User: What is the target, and where does the binder sit on it?

Advisor: It is a RelE/ParE family toxin from a type II toxin-antitoxin system in Bacteroidota. The binder, a nanobody, sits on a mostly helical surface that mixes hydrophobic side chains with polar and charged ones. Every structure and binding outcome here is a model's prediction, not a measurement.

User: Here are the sequences, each numbered sequentially, with no antibody numbering scheme.

Target: MALKIIWNKRALNNFNKILDYLEHSFGEQTAKSFVVRSYNIIEQLSENPNLGSLELKAKNIRGILISKHNRLFYRLTEEEIILLNFFDIRQKPKKKKY

Starting nanobody: QVQLQESGGGLVQAGGSLRLSCAASGSISRIKSMGWYRQAPGKEREFVAGILRLGYTKYADSVKGRFTISRDNDTVYLQMNSLKPEDTAVYYCAASELYVVPATESAEYWGQGTQVTVSS

Backbone model:
């Protein structure tokens, strides 16, 4: 049975910032592609939560690449996938990923 | 400053069809998602179907294959086929300024609801 998807506030805000940026800078079709790719990956995670690579074992945090420049970080519990952040992988190392 | 108006509810026999409409008006340029939720007597409100402005759609498992959400400009439709008595509920249109579906916690705008009753 698929795990429940929970959006934390940071993930939701950053996802929407990315989409607004893409639409404004590159047009609606580019933003649409990112939305569709993101939701398809999220759906795959709900059924196969270990697809992402392990980032922090103690908190069961994993990451998966959404696009060339953006990575989704999420945490697994027994019943839920908690989306933690959409992260631009070009950011400086000290920027908090999750 | 967004108003949502549902229509199309009613009484129908099991196996029948209804089409719900939700017209959005006002400051609609900021709306990023719209969707349908329903509440049966004595139960919590539940997600039925949602659509993002950019075209992605999602359905509750209980309605997949029977219901279709679609959008034409600022109106969102729910085509409900093969209706069952358990589909009886008040159906609410909801909208959010965020790209999220389902938008249960983030929906800022709600319609008044339209009753759907499916008789056996």
């Amino acid at each position: 049975m698929a795990l429940k998807i929970i959006w934390n506030k940071r993930a939701l805000n950053n996802f929407n910032k990315i989409l607004d940026y893409l639409e404004h800078s590159f047009g609606e079709q580019t933003a649409k592609s990112f939305v569709v790719r993101s939701y398809n990956i999220i759906e795959q995670l709900s059924e196969n939560p270990n697809l992402g690579s392990l980032e922090l074992k103690a908190k069961n945090i994993r990451g998966i690449l959404i696009s060339k420049h953006n990575r989704l970080f999420y945490r697994l519990t027994e019943e839920e996938i908690i989306l933690l952040n959409f992260f631009d992988i070009r950011q400086k190392p000290k920027k908090k990923k999750y | 400053q967004v108003q949502l108006q549902e229509s199309g509810g009613g009484l129908v026999q099991a196996g029948g069809s209804l089409r719900l409409s939700c017209a959005a008006s006002g400051s609609i340029s900021r709306i990023k998602s719209m969707g349908w939720y329903r509440q049966a007597p004595g139960k919590e409100r539940e997600f039925v179907a949602g659509i993002l402005r950019l075209g992605y759609t999602k359905y509750a498992d209980s309605v997949k294959g029977r219901f279709t959400i679609s959008r034409d400009n600022d109106t969102v439709y729910l085509q409900m086929n093969s209706l069952k008595p358990e589909d009886t509920a008040v159906y609410y249109c909801a909208a959010s300024e965020l790209y999220v579906v389902p938008a249960t916690e983030s929906a800022e705008y709600w319609g008044q609801g339209t009753q759907v009753t499916v008789s056996s």

Each mutant is compared with its parent, the best design so far. What happens with leucine 52 to serine, leucine 54 to tryptophan and valine 101 to phenylalanine?

Advisor: In CDR2, Leu52 rests on the target's Tyr39, and Leu54 on its Glu28, Ala31, Lys32 and Val35. Val101 in CDR3 packs against Tyr39 and makes a backbone hydrogen bond to it. The mutant is predicted to bind far more weakly. Trp54 adds the target's Glu23, but Ser52 has no stable contact and Phe101 only grazes Tyr39. Losing hold of that ring may matter, though no swap can be blamed alone.

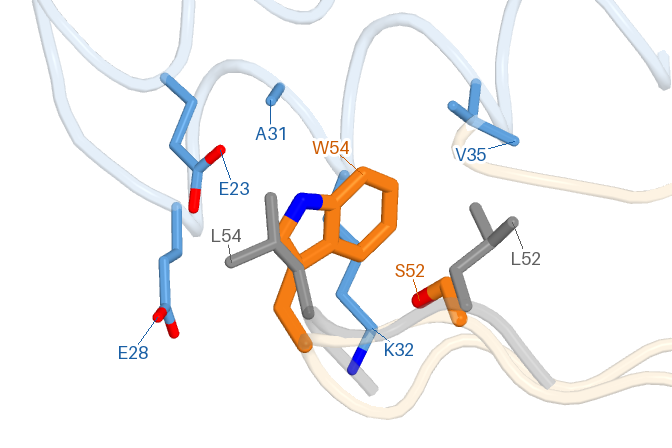
Leucine 54 to tryptophan and leucine 52 to serine near target Glu28 and Val35, with old side chains gray, new ones orange and target residues blue. In every panel, a dashed line is a polar contact in that particular model; the text goes by what most predictions agree on, which may be fewer bonds.

User: What about valine 100 to isoleucine?

Advisor: Val100 in CDR3 touches the target's Leu12. Predicted affinity is higher, and this mutant becomes the parent. Ile100 keeps Leu12 and reaches the target's Trp7, so its extra carbon probably buries more hydrophobic surface.

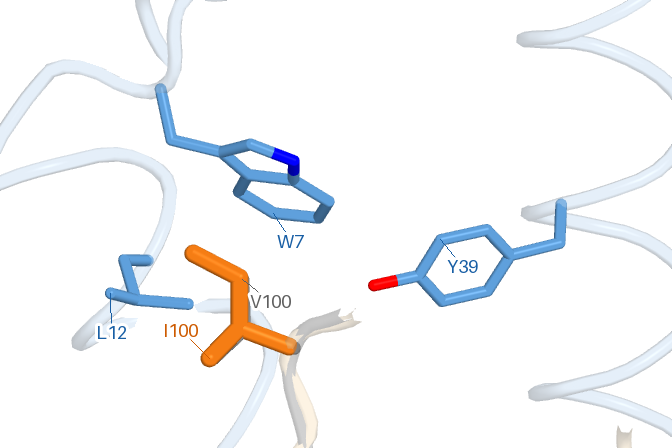
Valine 100 to isoleucine, with target Trp7, Leu12 and Tyr39.

User: And leucine 54 to isoleucine?

Advisor: Leu54 lies against the target's Glu28, Ala31, Lys32 and Val35. Computed binding goes down. Ile54 trades Val35 for Glu23, and the binder's Tyr99 loses the target's Phe15. Isoleucine branches closer to the backbone, which may fit this patch less well.

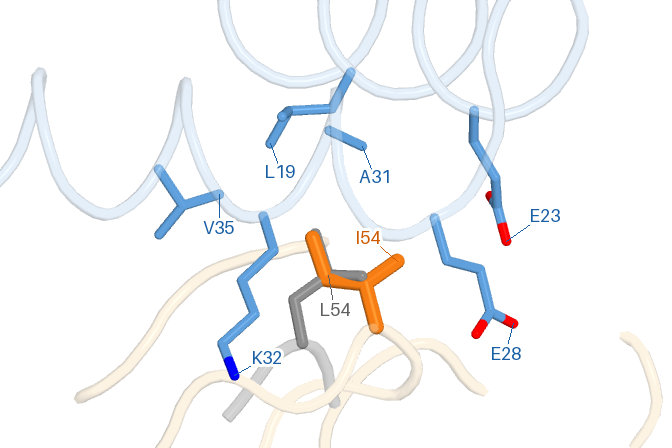
Leucine 54 to isoleucine, with target Glu23, Ala31 and Val35.

User: How does leucine 54 to phenylalanine fare?

Advisor: Leu54 starts on that same patch, and the swap is predicted to be harmful. Phe54 touches the same target residues, so the contacts don't explain the loss.

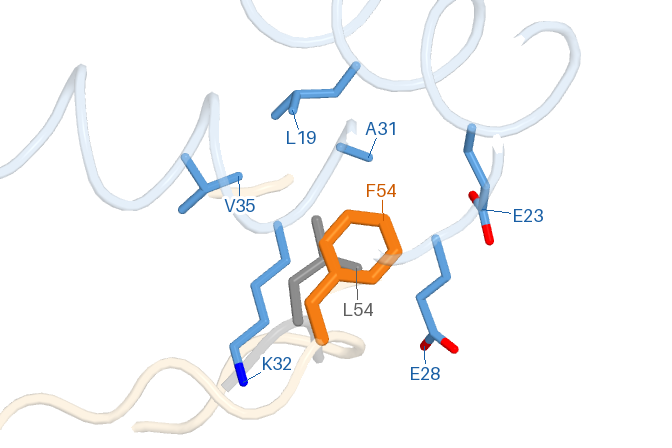
Leucine 54 to phenylalanine, with target Glu28, Ala31, Lys32 and Val35.

User: Take lysine 32 to arginine, glutamate 97 to leucine and serine 106 to glutamate together.

Advisor: The binder's Lys32, in CDR1, forms a salt bridge with the target's Asp20. In CDR3, Glu97 brushes the target's Asn16, and Ser106 has no lasting contact. This mutant is predicted to bind more tightly and becomes the parent. Arg32 keeps the bridge, Leu97 still only brushes Asn16, and Glu106 packs against the target's Leu12. That added packing could help, as could removing a negative charge from position 97, but the credit can't be divided.

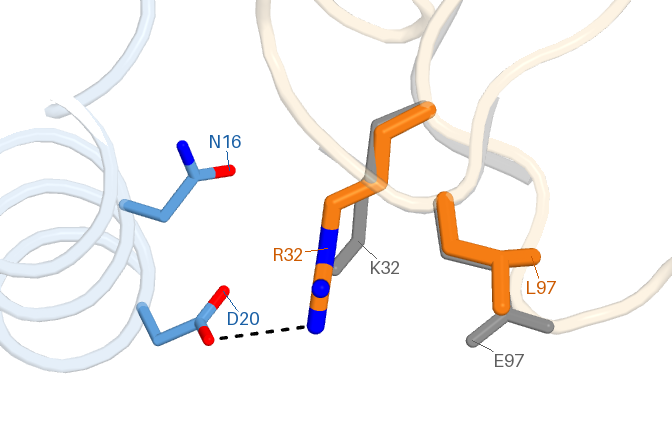
Lysine 32 to arginine and glutamate 97 to leucine, with target Asn16 and Asp20.

User: What does tyrosine 99 to phenylalanine do?

Advisor: Tyr99 in CDR3 contacts the target's Phe15, Asn16 and Leu19, with a backbone hydrogen bond to Asn16. The swap is predicted to be harmless, with no clear gain, so the parent stays. Phe99 keeps these contacts and adds a backbone bond to the target's Tyr39. The hydroxyl appears dispensable.

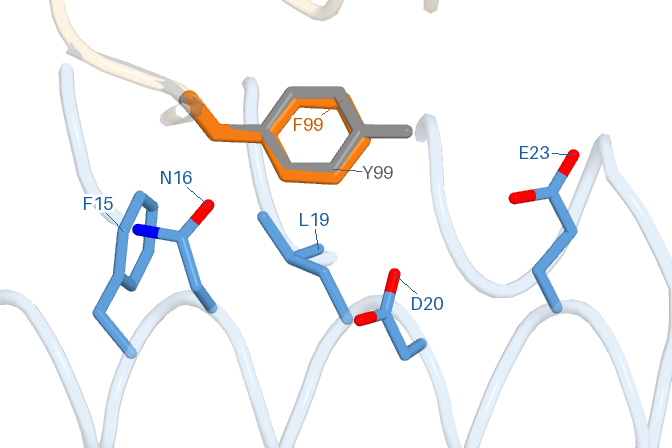
Tyrosine 99 to phenylalanine, with target Phe15, Asn16 and Leu19.

User: And leucine 54 to isoleucine in this parent?

Advisor: Leu54 still covers the target's Glu28, Ala31, Lys32 and Val35. Predicted affinity is much lower. Ile54 picks up Glu23 but leaves Glu28 and Val35, while the binder's Ile100 loses the target's Trp7 and Val101 lets go of Tyr39. A poor fit in CDR2 seems to unsettle CDR3 too.

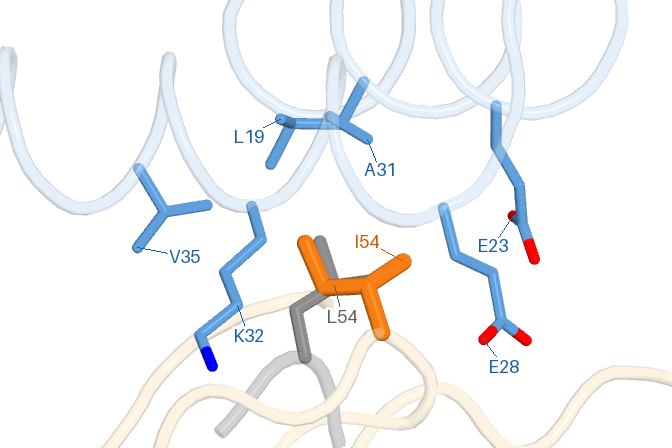
Leucine 54 to isoleucine, with target Glu23, Glu28 and Val35.

User: What about isoleucine 28 to threonine, leucine 54 to isoleucine and tyrosine 99 to phenylalanine?

Advisor: Ile28 in CDR1 has no regular partner, Leu54 sits on the target's Ala31 and Val35 patch, and Tyr99 on its Phe15, Asn16 and Leu19. Computed binding goes down. Thr28 also lacks a partner, Ile54 loses Val35, and Phe99 loses Phe15. Ile54 is the likeliest cause, given its predicted cost alone.

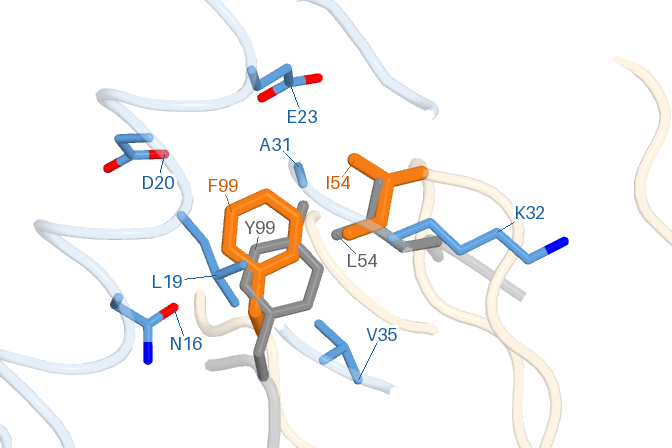
Tyrosine 99 to phenylalanine and leucine 54 to isoleucine, with target Asn16, Leu19 and Val35.

User: What happens with tyrosine 56 to phenylalanine?

Advisor: Tyr56 in CDR2 leans on the target's Val36 and Tyr39. Predicted affinity is about the same, and the parent is kept. Phe56 loses Val36 but holds Tyr39, suggesting that the ring matters more than the hydroxyl.

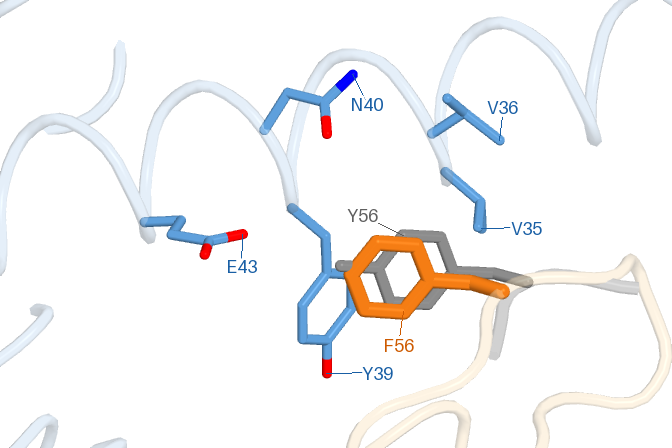
Tyrosine 56 to phenylalanine, with target Val36 and Tyr39.

User: How about leucine 54 to alanine, tyrosine 56 to tryptophan and leucine 98 to tryptophan?

Advisor: Leu54 occupies its usual patch, Tyr56 meets the target's Val36 and Tyr39, and Leu98 in CDR3 its Leu12 and Asn16. The combination is predicted to be harmful. Trp56 adds Val35 and Trp98 adds Asn13, but Ala54 keeps only Ala31 and Lys32, and the binder's Val101 comes off Tyr39. The new contacts apparently don't repay those losses, though the swaps can't be judged separately.

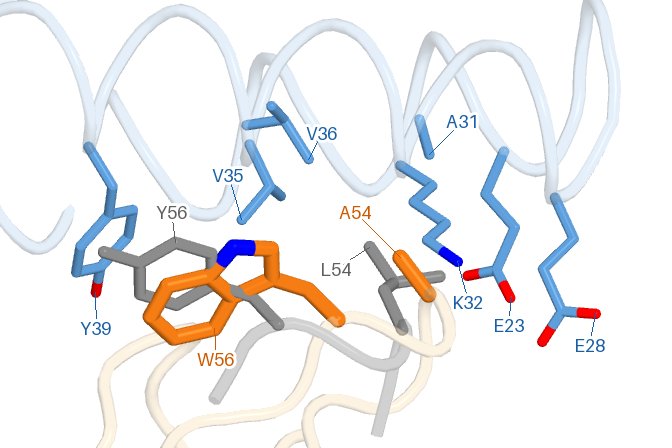
Leucine 54 to alanine and tyrosine 56 to tryptophan, with target Ala31, Val35 and Tyr39.

User: And alanine 103 to valine?

Advisor: Ala103 in CDR3 makes no consistent contact with the target. The mutant is predicted to bind more weakly. Val103 makes none either, so contacts offer no explanation; an effect on loop shape is only a guess.

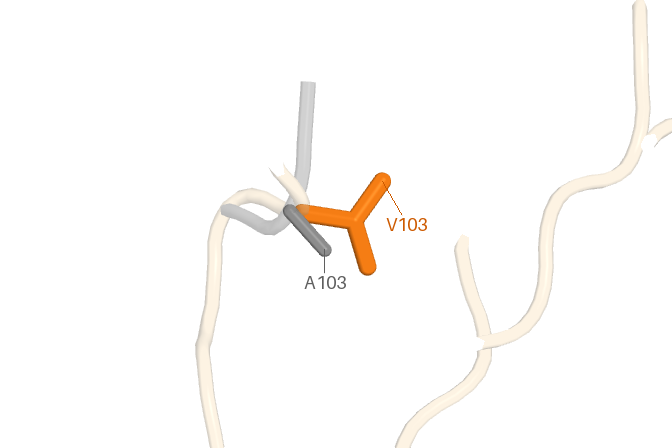
Alanine 103 to valine, with no target residue close enough to be drawn.

User: Consider leucine 54 to isoleucine, threonine 57 to isoleucine and tyrosine 99 to phenylalanine.

Advisor: Leu54 touches the target's Glu28 and Val35, among others, and Tyr99 its Phe15, Asn16 and Leu19; Thr57 in CDR2 has no stable partner. Predicted affinity is lower. Ile57 finds no partner, Ile54 slips off Glu28 and Val35, and Phe99 off Phe15. The binder's Ile100 also loses the target's Trp7, much as with Ile54 alone, which again suggests that swap.

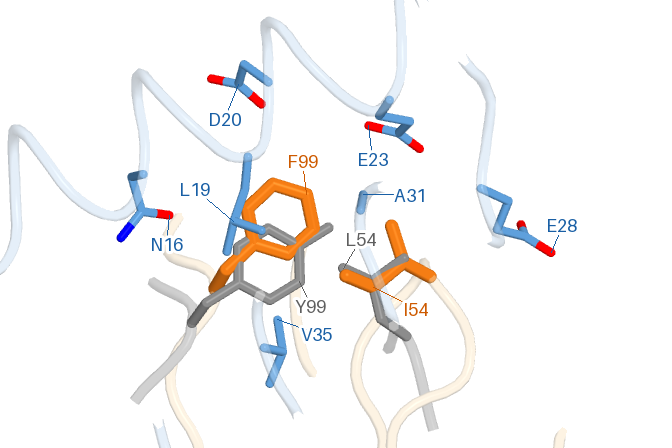
Tyrosine 99 to phenylalanine and leucine 54 to isoleucine, with target Leu19, Glu28 and Val35.

User: What of arginine 32 to lysine, leucine 54 to isoleucine and tyrosine 99 to phenylalanine?

Advisor: Arg32 pairs with the target's Asp20, while Leu54's contacts include its Val35 and Tyr99's its Phe15. Computed binding goes down. Lysine preserves the salt bridge, but the Val35 and Phe15 contacts disappear. Lost hydrophobic packing is a plausible cause, and this says little about lysine itself.

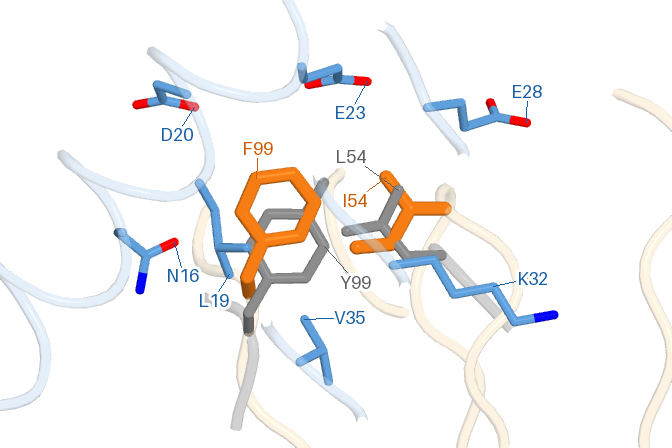
Tyrosine 99 to phenylalanine and leucine 54 to isoleucine, with target Asn16, Asp20 and Val35.

User: And isoleucine 100 to valine?

Advisor: Ile100 spans the target's Trp7 and Leu12. Reverting it is predicted to be harmful. Val100 touches only Leu12, supporting the idea that reaching Trp7 is useful.

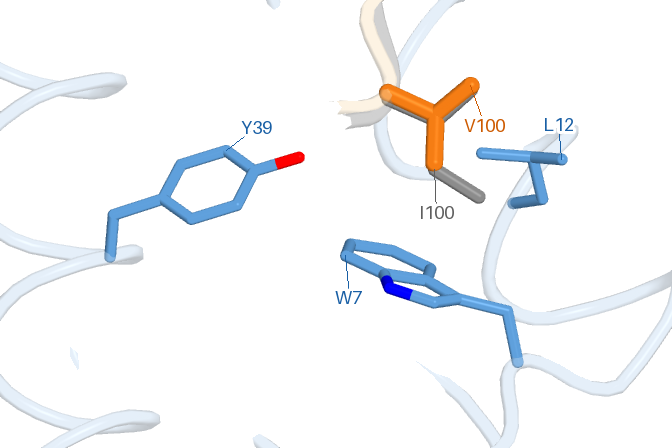
Isoleucine 100 to valine, with target Trp7, Leu12 and Tyr39.

User: What about isoleucine 100 to tryptophan?

Advisor: Again the parent's Ile100 lies on the target's Trp7 and Leu12. Computed binding goes down sharply. Trp100 touches both, but the binder's Leu54 loses the target's Val35. Reaching Trp7 is evidently not enough: the bulky ring may push the nanobody out of position.

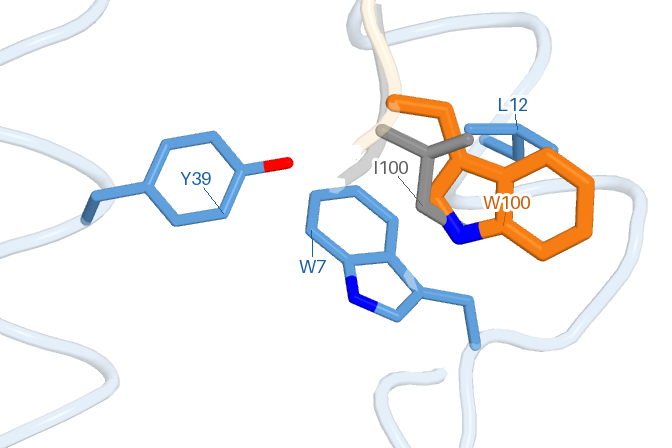
Isoleucine 100 to tryptophan, with target Trp7, Leu12 and Tyr39.

User: And arginine 32 to lysine, arginine 53 to lysine and isoleucine 100 to phenylalanine?

Advisor: Arg32 forms a salt bridge with the target's Asp20, Arg53 in CDR2 forms one with its Glu23, and Ile100 covers its Trp7 and Leu12. The mutant is predicted to bind much more weakly. The new residues keep those partners, yet the binder's Leu54, Tyr56 and Val101 lose packing on the target's Val35, Val36 and Tyr39, respectively. Phe100 may crowd the site like tryptophan, though the lysines could contribute.

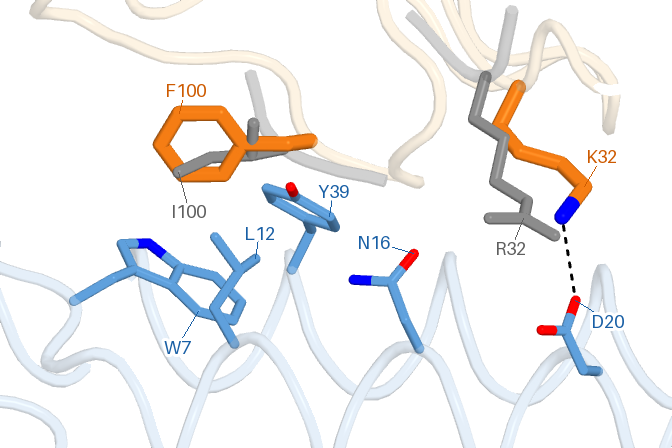
Isoleucine 100 to phenylalanine and arginine 32 to lysine, with target Trp7, Leu12 and Asp20.

User: Which design is best overall?

Advisor: It is the one carrying valine 100 to isoleucine, lysine 32 to arginine, glutamate 97 to leucine and serine 106 to glutamate. Its predicted affinity is higher than the starting nanobody's, and its interface is modelled with confidence.

Its sequence: QVQLQESGGGLVQAGGSLRLSCAASGSISRIRSMGWYRQAPGKEREFVAGILRLGYTKYADSVKGRFTISRDNDTVYLQMNSLKPEDTAVYYCAASLLYIVPATEEAEYWGQGTQVTVSS

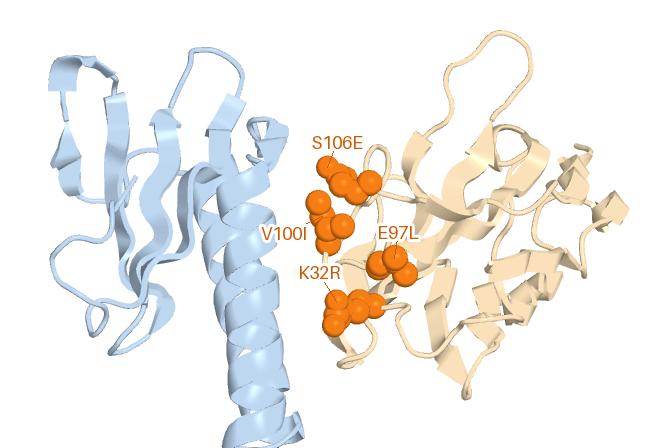
The whole final complex, with the target pale blue, the binder pale orange and side chains that differ from the start as orange spheres.

User: So what does this target want from a binder?

Advisor: The predictions favor closely fitting hydrophobic side chains: leucine at binder position 54, against the target's Ala31 and Val35, and isoleucine at 100, across its Trp7 and Leu12. Tyrosine or phenylalanine serves at 56, on the target's Tyr39, and at 99, on its Phe15 and Leu19.

The best design also holds Tyr39 with Leu52 and Val101, covers Leu12 with Leu98 and Glu106, and meets the target's Asp20 and Glu23 with positively charged Arg32 and Arg53, though none of these is swapped alone.

The predictions argue against replacing Leu54, even with isoleucine, against valine or bulky aromatics at 100, and against valine at 103.